# Changing an antibody Fv against a phage winged helix-turn-helix protein

The target is the ArnR1-like winged helix-turn-helix domain-containing protein from Bacteriophage sp.

Target sequence: MNTIDRKFQIKLLKEMLKVYPHEYVNYPTSSTPISRELLSNLEDLVSRGFIEIRTHEGDEGRIDAIMTNITEEGRKFLATLSD

Starting Fv, numbered sequentially along each chain: VH: QVQLQESGPGLVKPSETLSLTCTVSGGSISSGPAIWGWIRQPPGKGLEWIGSIVHTGNTFYNPSLKSRVTISVDTSKNQFSLKMNSMTAADTAVYYCARGQRRDEDDGKDTYYPALDYWGQGTLVTVSS VL: QSALTQPPSVSGAPGQRVAISCTGSSAYIGADNYVHWYQQLPRTAPKLLIYGNSNRPSGVPDRFSGSQSGTSASLVITGLQPEDEADYFCQSSEILRFIKVFGTGTKVTVL

The two are predicted to dock like this:
Amino acid sequence: MNTIDRKFQIKLLKEMLKVYPHEYVNYPTSSTPISRELLSNLEDLVSRGFIEIRTHEGDEGRIDAIMTNITEEGRKFLATLSD
Amino acid sequence: QVQLQESGPGLVKPSETLSLTCTVSGGSISSGPAIWGWIRQPPGKGLEWIGSIVHTGNTFYNPSLKSRVTISVDTSKNQFSLKMNSMTAADTAVYYCARGQRRDEDDGKDTYYPALDYWGQGTLVTVSS
Amino acid sequence: QSALTQPPSVSGAPGQRVAISCTGSSAYIGADNYVHWYQQLPRTAPKLLIYGNSNRPSGVPDRFSGSQSGTSASLVITGLQPEDEADYFCQSSEILRFIKVFGTGTKVTVL
């Protein structure tokens, strides 16, 4: 299911806020690959301007990490939800 | 309603830098969710995605072009731009700007679809020695 | 060596059915990716024809349909009309790199 999930997005933003201003890092493993649901929601958050994203390419051109950082717009969005 | 218009020189000398600007009208570049892209098409050939940018400045590039491409955004002018260094004859193409947007809940589906729904008319850039 | 391969050309008589394939690896086409289709009439910019594998934007006739199965996607035109003569491109994204790729393109000729 590739549905955009607002509750999931809020959880992601809160996790990124915990490490702000440092990047939040997601590592794929052979047993826990980066999920389709995660990627769809990250791309939506990028398009809304709530996060910045980049990937790290390891040996053989394989993506071995996804780094995100919450933006000022993302932090403002979270602040509107506390009330 | 949203309209995109490419502008820049139609002729570039070999080894020089191409600079193109896309002006967005009928909507704001910073009112997401949207991703703004550059695509090119050599005469008689297929489409090649160059890269994309979000209004916050986050960029994504075609790996084969990444070393010589810079995409930037100026939200106060409602524009985004392409610079491509070290142009050669192989870079002669029509250059398009385009908008990628999620299809929202109108049909009851809340799924992200990064399709290119609005395109500029395109501008031919010739690299001539 | 394109990531998404399409036949270079297909043809049909008016009223007939034509199908255009778009094939790639699981990195580009599969349960994890959406395929979009664009129509490019001669000397014009591409126009979004199908998005999210099978959805038609407003104004696209229902004789155009899309589907996806395995690592292949298909655009089908039924009731082929002379104005359907154009180039058609599929497009997807490489899932882990947020990279967009276009298919090699297919010229549809109406006989």
């Amino acid at each position: 299911m590739n549905t955009i999930d607002r509750k999931f997005q809020i959880k992601l933003l809160k996790e990124m806020l915990k490490v702000y201003p440092h990047e939040y890092v997601n590592y794929p493993t052979s047993s826990t690959p980066i999920s389709r649901e995660l990627l769809s929601n990250l791309e939506d958050l990028v398009s809304r301007g709530f996060i910045e994203i980049r990937t790290h390419e390891g040996d053989e051109g394989r993506i071995d990490a996804i780094m995100t950082n919450i933006t000022e717009e993302g932090r403002k969005f979270l602040a509107t939800l506390s009330d | 309603q949203v309209q995109l218009q490419e502008s820049g020189p139609g002729l570039v000398k070999p080894s020089e830098t191409l600079s193109l600007t896309c002006t967005v009208s009928g909507g704001s570049i910073s009112s997401g969710p949207a991703i703004w892209g550059w695509i090119r098409q050599p005469p008689g050939k297929g489409l090649e995605w160059i890269g994309s940018i979000v209004h916050t400045g986050n960029t994504f590039y075609n790996p084969s072009l990444k070393s010589r491409v810079t995409i930037s955004v100026d939200t106060s002018k409602n524009q985004f731009s392409l610079k491509m260094n070290s142009m050669t004859a192989a870079d002669t193409a029509v250059y398009y700007c385009a908008r990628g947007q999620r299809r929202d809940e109108d049909d009851g589906k809340d799924t992200y679809y990064p399709a290119l729904d609005y395109w500029g008319q395109g501008t031919l850039v010739t690299v001539s020695s | 060596q394109s990531a998404l391969t399409q036949p270079p050309s297909v043809s049909g008589a008016p009223g007939q059915r034509v199908a255009i394939s778009c094939t790639g690896s699981s990195a580009y086409i599969g349960a994890d990716n959406y395929v979009h289709w664009y129509q490019q009439l001669p000397r014009t910019a591409p126009k979004l024809l199908i998005y999210g594998n099978s959805n038609r934007p407003s104004g696209v006739p229902d004789r155009f349909s899309g589907s996806q199965s395995g690592t292949s996607a298909s655009l089908v035109i039924t009731g082929l009309q002379p104005e359907d003569e154009a180039d058609y491109f599929c497009q997807s994204s490489e899932i882990l790199r947020f990279i967009k790729v276009f298919g090699t393109g297919t010229k549809v000729t109406v006989l």

Every structure and effect described here comes from computational prediction, not measurement.

## Trial 1: heavy-chain V54I + N58R

Versus the parent, here the starting design, heavy-chain V54I + N58R is predicted to bind far worse. Heavy-chain N58 lies against target E52 and hydrogen-bonds to the backbone of target I53, whereas the longer arginine only grazes I53. Heavy-chain position 54 shifts from target V46 to S47, and nearby hydrogen bonds to target S47 and E73 disappear. Neither change can be blamed alone, and both are discarded.

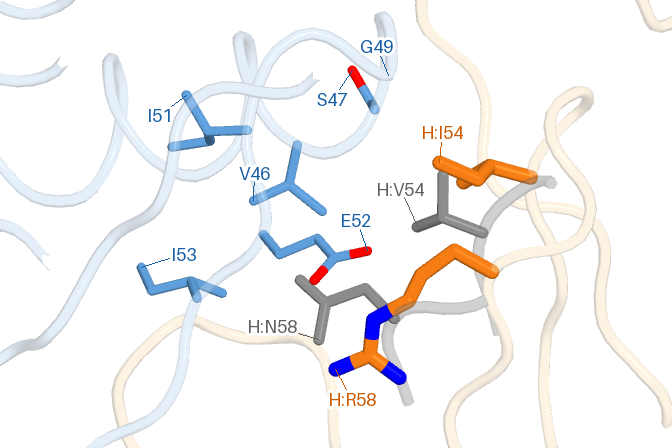
Heavy-chain V54I + N58R near target V46, S47, E52 and I53, with old side chains gray, new ones orange and target residues blue. Throughout, dashed lines are the polar contacts of just the one model drawn; only those that persist from model to model count as bonds in the text.

## Trial 2: heavy-chain D110S + light-chain D32N

This pair is expected to weaken binding. Heavy-chain position 110 keeps its hydrogen bond to target I4, which uses only backbone atoms. Light-chain D32 packs against target R36 and bonds to it through its own backbone, while asparagine hardly reaches it. Removing an acid beside that arginine may contribute, though the changes are not separated. The parent stays.

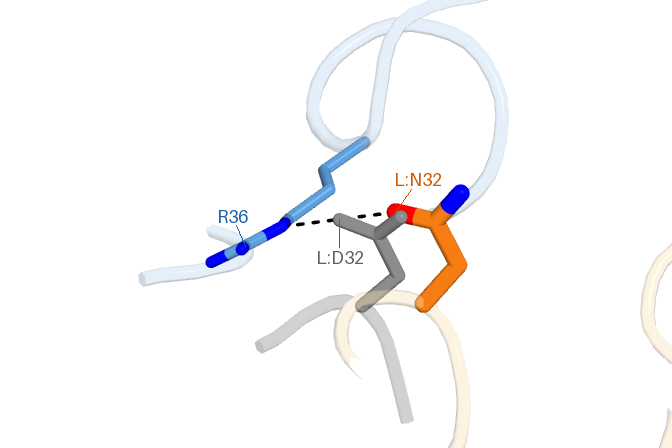
Light-chain D32N beside target R36.

## Trial 3: heavy-chain F60N + D110I

These changes in the binder are expected to lower affinity for the target sharply. In the parent, heavy-chain F60 covers target V46 and I53, and heavy-chain D110 pairs with the backbone of target I4. The variant cannot be placed reliably, so its contacts are unknown. A small polar amide is plausibly a poor substitute for a ring on that hydrophobic patch, but D110I may also matter. Neither is kept.

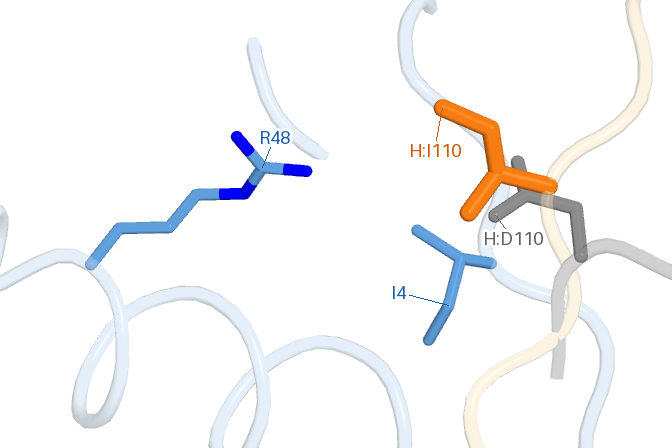
Heavy-chain D110I with target I4 and R48.

## Trial 4: heavy-chain T56F + R102M

If heavy-chain T56F + R102M is introduced, the prediction is severely impaired binding. Heavy-chain T56 rests against target G49, and heavy-chain R102 forms a salt bridge with target D44. No dependable complex emerges for the variant. Methionine cannot supply the charge and phenylalanine may crowd the surface, but both explanations are inferences. The parent is retained.

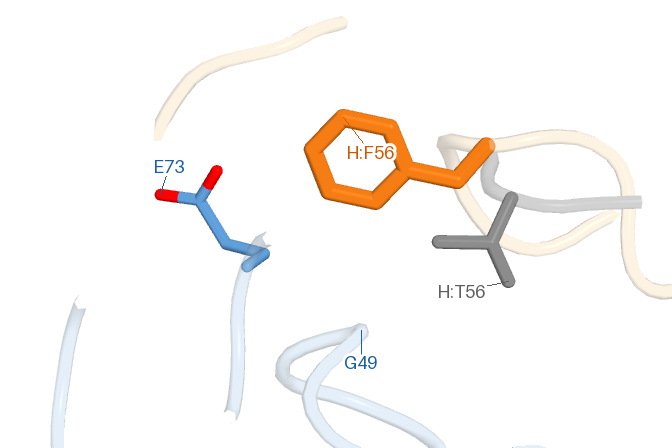
Heavy-chain T56F near target G49 and E73.

## Trial 5: light-chain R97K

Versus the parent, light-chain R97K is predicted to bind about equally well. Lysine preserves arginine's salt bridge to target E57 and its hydrogen bond to the backbone of target G61, adding contact with target I63. One positive side chain apparently does the work of the other here, and the change is not adopted.

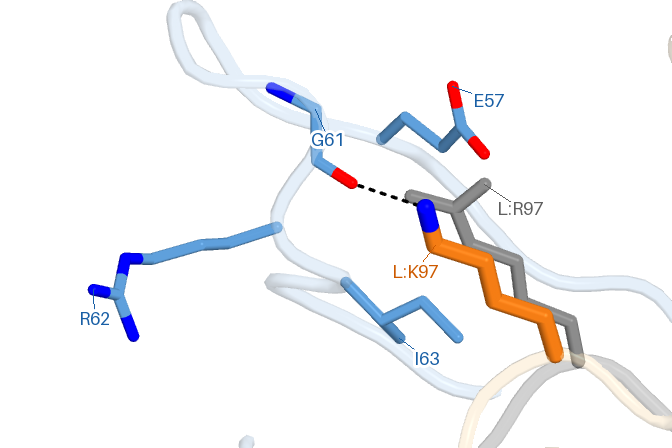
Light-chain R97K among target E57, G61, R62 and I63.

## Trial 6: heavy-chain V54I + D110E

Heavy-chain V54I + D110E is expected to improve binding. Glutamate, one methylene longer than aspartate, keeps the backbone bond to target I4 and now also packs against it, despite approaching the like charge of target D44. Heavy-chain R103 gains a hydrogen bond to target S47, and heavy-chain H55 and K109 meet target R48 and T3, respectively.

Isoleucine only brushes target V46, where valine packed, and several neighboring contacts are lost. This suggests that the benefit arises around the glutamate, although the trial does not isolate it. Both changes enter the new parent.

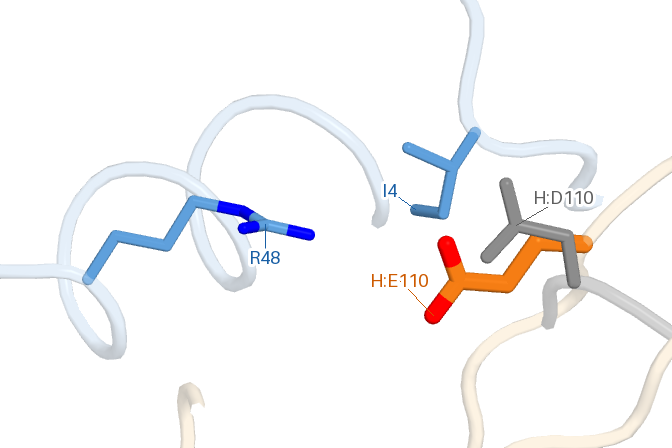
Heavy-chain D110E with target I4 and R48.

## Trial 7: heavy-chain Y113T

Heavy-chain Y113T is expected to lower affinity for the target. The tyrosine lies against target N2, while threonine offers it a hydrogen bond instead. Meanwhile, heavy-chain Y112 loses a backbone hydrogen bond to target N2, and heavy-chain R103 loses its bond to target S47. The ring may therefore help position the surrounding CDR-H3 loop. Tyrosine stays.

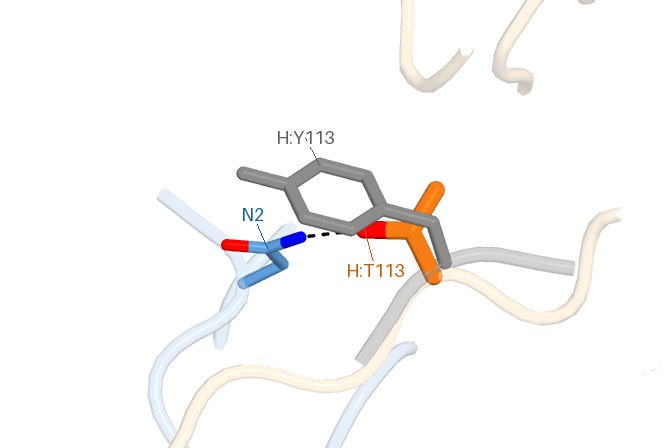
Heavy-chain Y113T beside target N2.

## Trial 8: heavy-chain R103V + light-chain D32A

If this pair is introduced, the predicted result is a large impairment of binding. Heavy-chain R103 makes a salt bridge to target D44 and a hydrogen bond to target S47; short, nonpolar valine makes no lasting contact. Light-chain position 32 touches the target only lightly before and after, so the lost arginine is the likelier cause. Both changes are dropped.

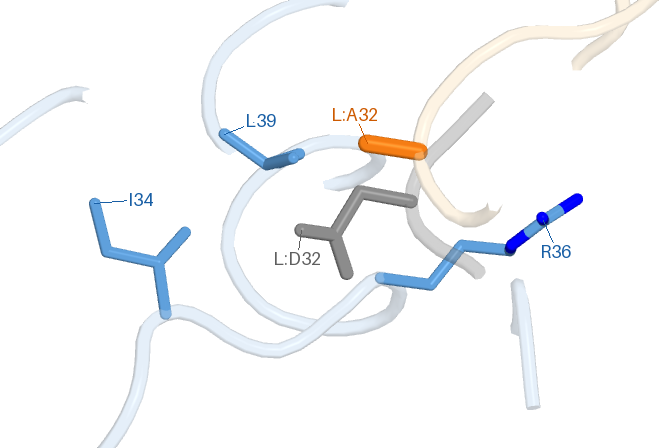
Light-chain D32A near target I34, R36 and L39.

## Trial 9: heavy-chain K109N + Y113T

Versus the parent, heavy-chain K109N + Y113T is predicted to bind far worse. The lysine and tyrosine rest against target T3 and N2, respectively, and neither shorter replacement holds a steady contact. Heavy-chain R103 also loses its bond to target S47. The loop seems to need reach and bulk along the target's N-terminus. The parent stands.

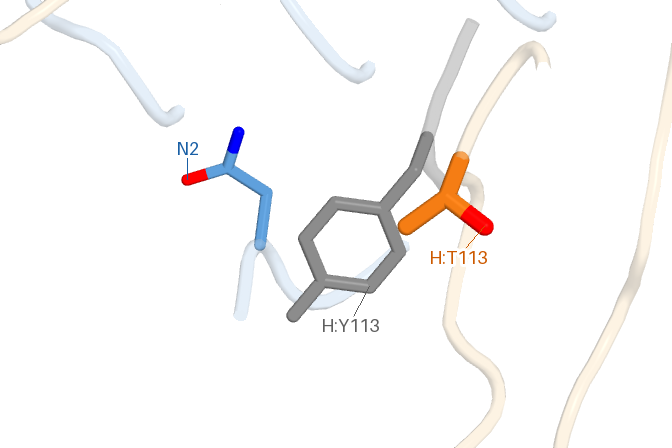
Heavy-chain Y113T with target N2.

## Trial 10: heavy-chain H55Q + K109Y

These changes are expected to weaken binding greatly. Heavy-chain H55 packs against target R48, but glutamine merely skims it. Tyrosine at heavy-chain position 109 maintains contact with target T3, while light-chain L96 loses target I66. A flat histidine ring may suit the target arginine better than a flexible amide, though a cost from K109Y cannot be excluded. Neither is carried forward.

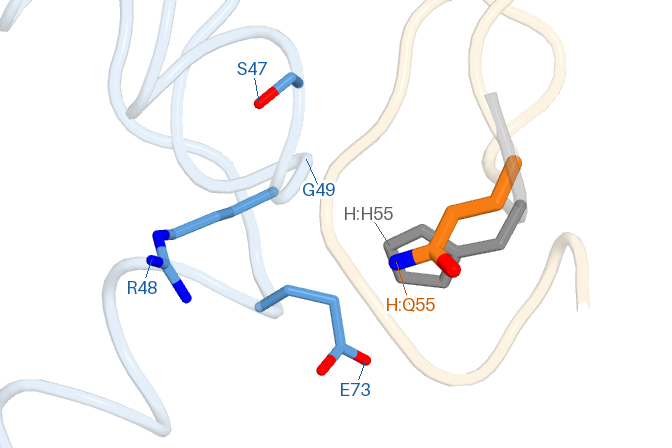
Heavy-chain H55Q near target S47, R48, G49 and E73.

## Trial 11: heavy-chain R103N

Heavy-chain R103N is expected to lower affinity for the target greatly. The parent's arginine engages target D44 and S47, and without it no trustworthy binding arrangement is found. Asparagine is polar but short and neutral, so polarity alone appears insufficient. As with valine, the likely deficits are length and positive charge. Arginine remains.

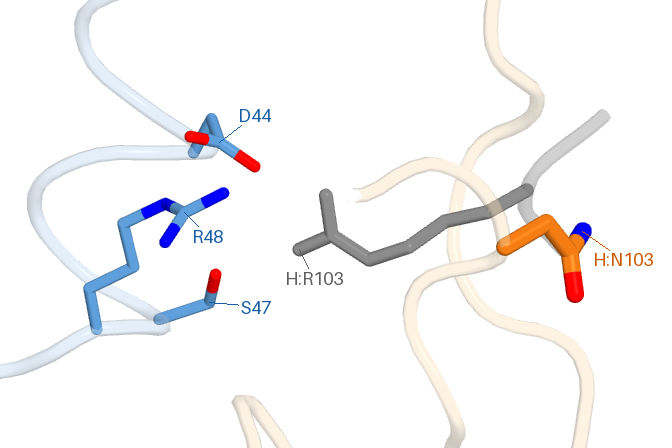
Heavy-chain R103N with target D44, S47 and R48.

## Trial 12: heavy-chain T111L + light-chain R97N

If these changes are introduced, binding is predicted to be impaired. Leucine extends threonine's contact with target N2 to T3. Light-chain R97 has no stable contact in this parent, and asparagine only grazes target T55 and E57. Elsewhere, a hydrogen bond to target R36 is lost and one to target S47 is gained. These contacts do not clearly explain the decline. The pair is discarded.

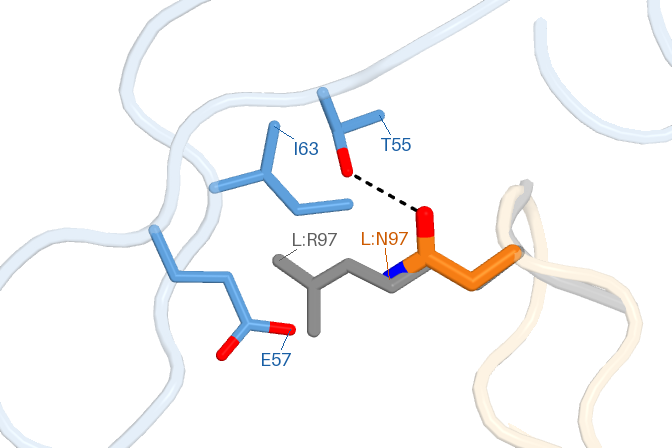
Light-chain R97N near target T55, E57 and I63.

## Trial 13: heavy-chain Y113E

Versus the parent, heavy-chain Y113E is predicted to bind far worse. The change removes the tyrosine that meets target N2, and the resulting complex is too uncertain to describe. Together with Y113T, this suggests a need for aromatic bulk; repulsion from nearby target E43 may add to the cost. Tyrosine is kept.

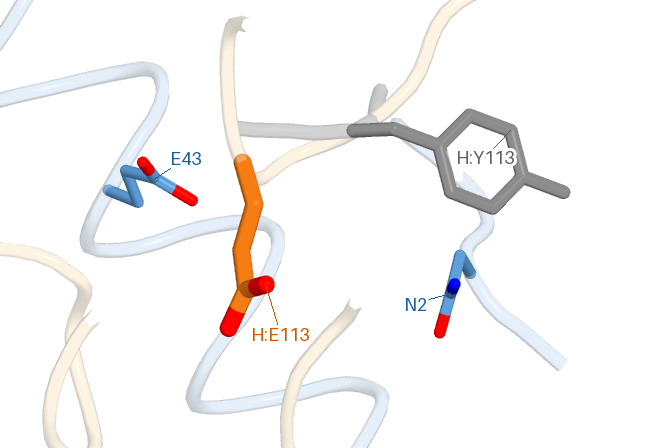
Heavy-chain Y113E with target N2 and E43.

## Trial 14: light-chain R97K

In the present parent, light-chain R97K is expected to improve binding. Arginine no longer holds the target steadily, whereas lysine forms a salt bridge with target E57. Light-chain D32 also settles against target L39. In trial 5 arginine already made that bridge, which probably explains why the same change was neutral there. This variant becomes the parent.

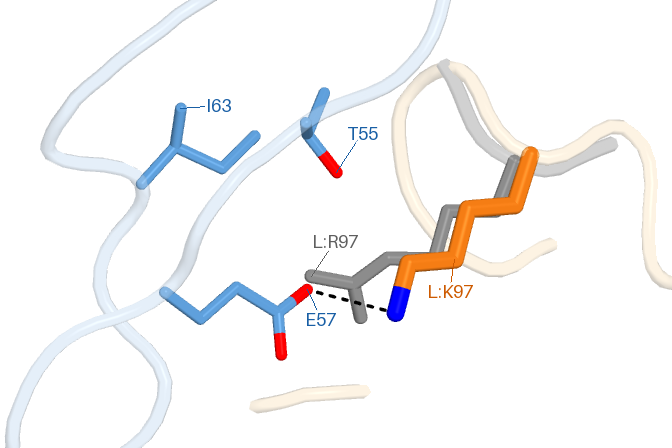
Light-chain R97K near target T55, E57 and I63.

## Trial 15: heavy-chain A34N + light-chain I95E

These changes in the binder are expected to leave affinity for the target roughly intact. Heavy-chain position 34 only brushes target S47 in either form. Light-chain I95 contacts target L39 and I63; glutamate retains L39, loses I63 and approaches the like charge of target E43. Its methylene groups may preserve enough packing, but the contacts do not fully explain this tolerance. The parent is unchanged.

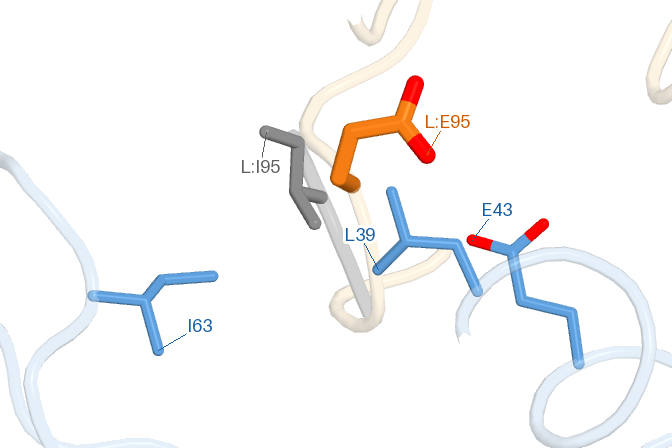
Light-chain I95E among target L39, E43 and I63.

## Trial 16: light-chain D32Q + Y34Q

If light-chain D32Q + Y34Q is introduced, the prediction is improved binding. Light-chain D32 contacts only target L39. Glutamine keeps that contact, packs against target I34 and hydrogen-bonds to its backbone, while its own backbone bonds to target R36. Its extra length and amide donor plausibly suit this target loop.

Light-chain Q34 retains tyrosine's hydrogen bond to target N2 and contact with target R36, but not its packing against N2. Elsewhere, heavy-chain N58 gains a bond to target E52, light-chain N33 loses one to target R36, and heavy-chain Y112 leaves target S40. The credit belongs to the pair, and both enter the parent.

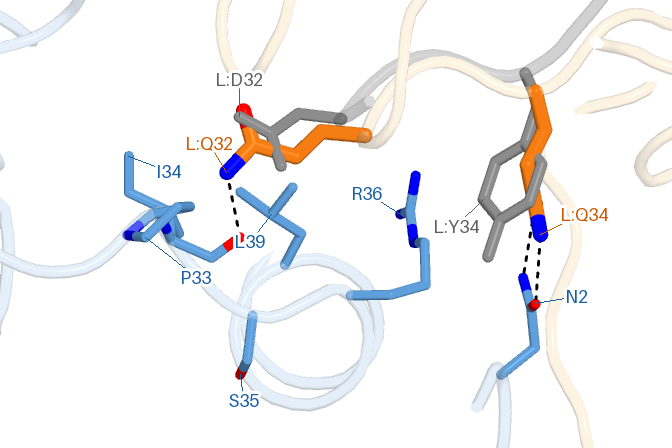
Light-chain D32Q + Y34Q with target N2, I34, R36 and L39.

## Trial 17: heavy-chain N58R

Versus the parent, heavy-chain N58R is predicted to bind about equally well. Asparagine's hydrogen bond to target E52 gives way to a glancing contact, while light-chain F98 gains packing against target I53, perhaps in compensation. Heavy-chain I54 and R58 are now together without the penalty of trial 1, suggesting that their effect depends on the surrounding sequence. The change is not adopted.

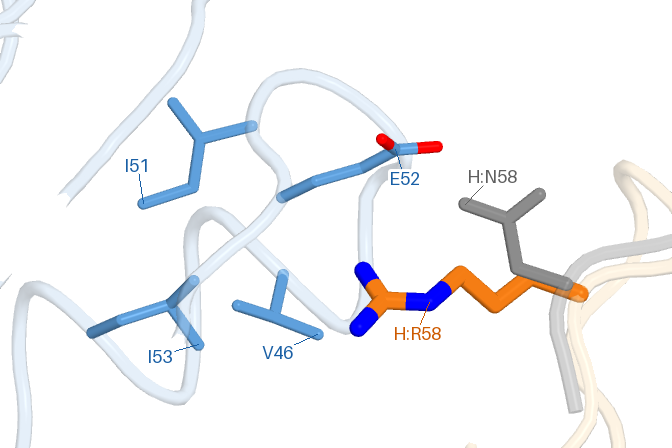
Heavy-chain N58R near target V46, I51, E52 and I53.

## The final design and what the target favors

The best design is that of trial 16, carrying heavy-chain V54I + D110E and light-chain D32Q + Y34Q + R97K. It is predicted to bind far better than the starting Fv, with a confidently modelled interface.

Final sequence: VH: QVQLQESGPGLVKPSETLSLTCTVSGGSISSGPAIWGWIRQPPGKGLEWIGSIIHTGNTFYNPSLKSRVTISVDTSKNQFSLKMNSMTAADTAVYYCARGQRRDEDDGKETYYPALDYWGQGTLVTVSS VL: QSALTQPPSVSGAPGQRVAISCTGSSAYIGAQNQVHWYQQLPRTAPKLLIYGNSNRPSGVPDRFSGSQSGTSASLVITGLQPEDEADYFCQSSEILKFIKVFGTGTKVTVL

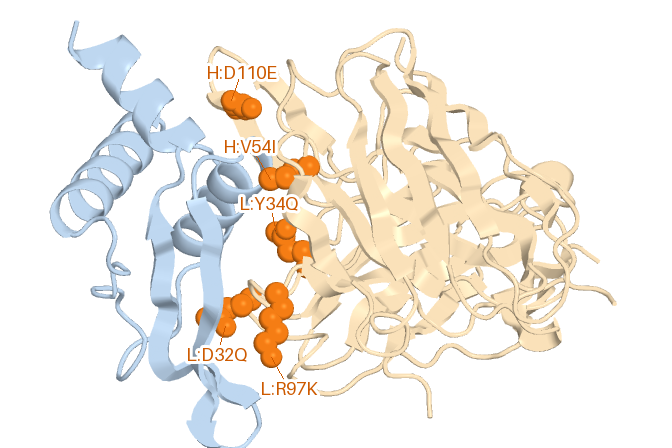
The whole final complex, with the target pale blue, the binder pale orange and side chains that differ from the start as orange spheres.

The predictions favor a heavy-chain CDR-H3 that holds both the target's N-terminus and the helix bearing D44 and S47. Heavy-chain position 103 calls for a long, positive arginine, and position 113 for a tyrosine against target N2. Heavy-chain E110 and Y112 pair with the target backbone and pack against target I4, with E110 also forming a salt bridge to target R48 in the final model. Heavy-chain H55 against target R48, F60 against target V46, and K109 appear worth preserving, although that evidence comes from paired changes.

On the light chain, the predictions favor lysine at position 97 opposite target E57, and glutamines together at 32 and 34 for hydrogen bonding to target I34, R36 and N2. Light-chain L96 covers a hydrophobic patch including target L39, L42, I53 and I66, but its importance is untested.

The changes to avoid are those that shorten and neutralize heavy-chain R103 or remove the ring of heavy-chain Y113, and probably those of H55 and F60. Heavy-chain positions 34 and 58 and light-chain position 95 look more tolerant in the later parents, but a change's predicted effect can shift when the parent does.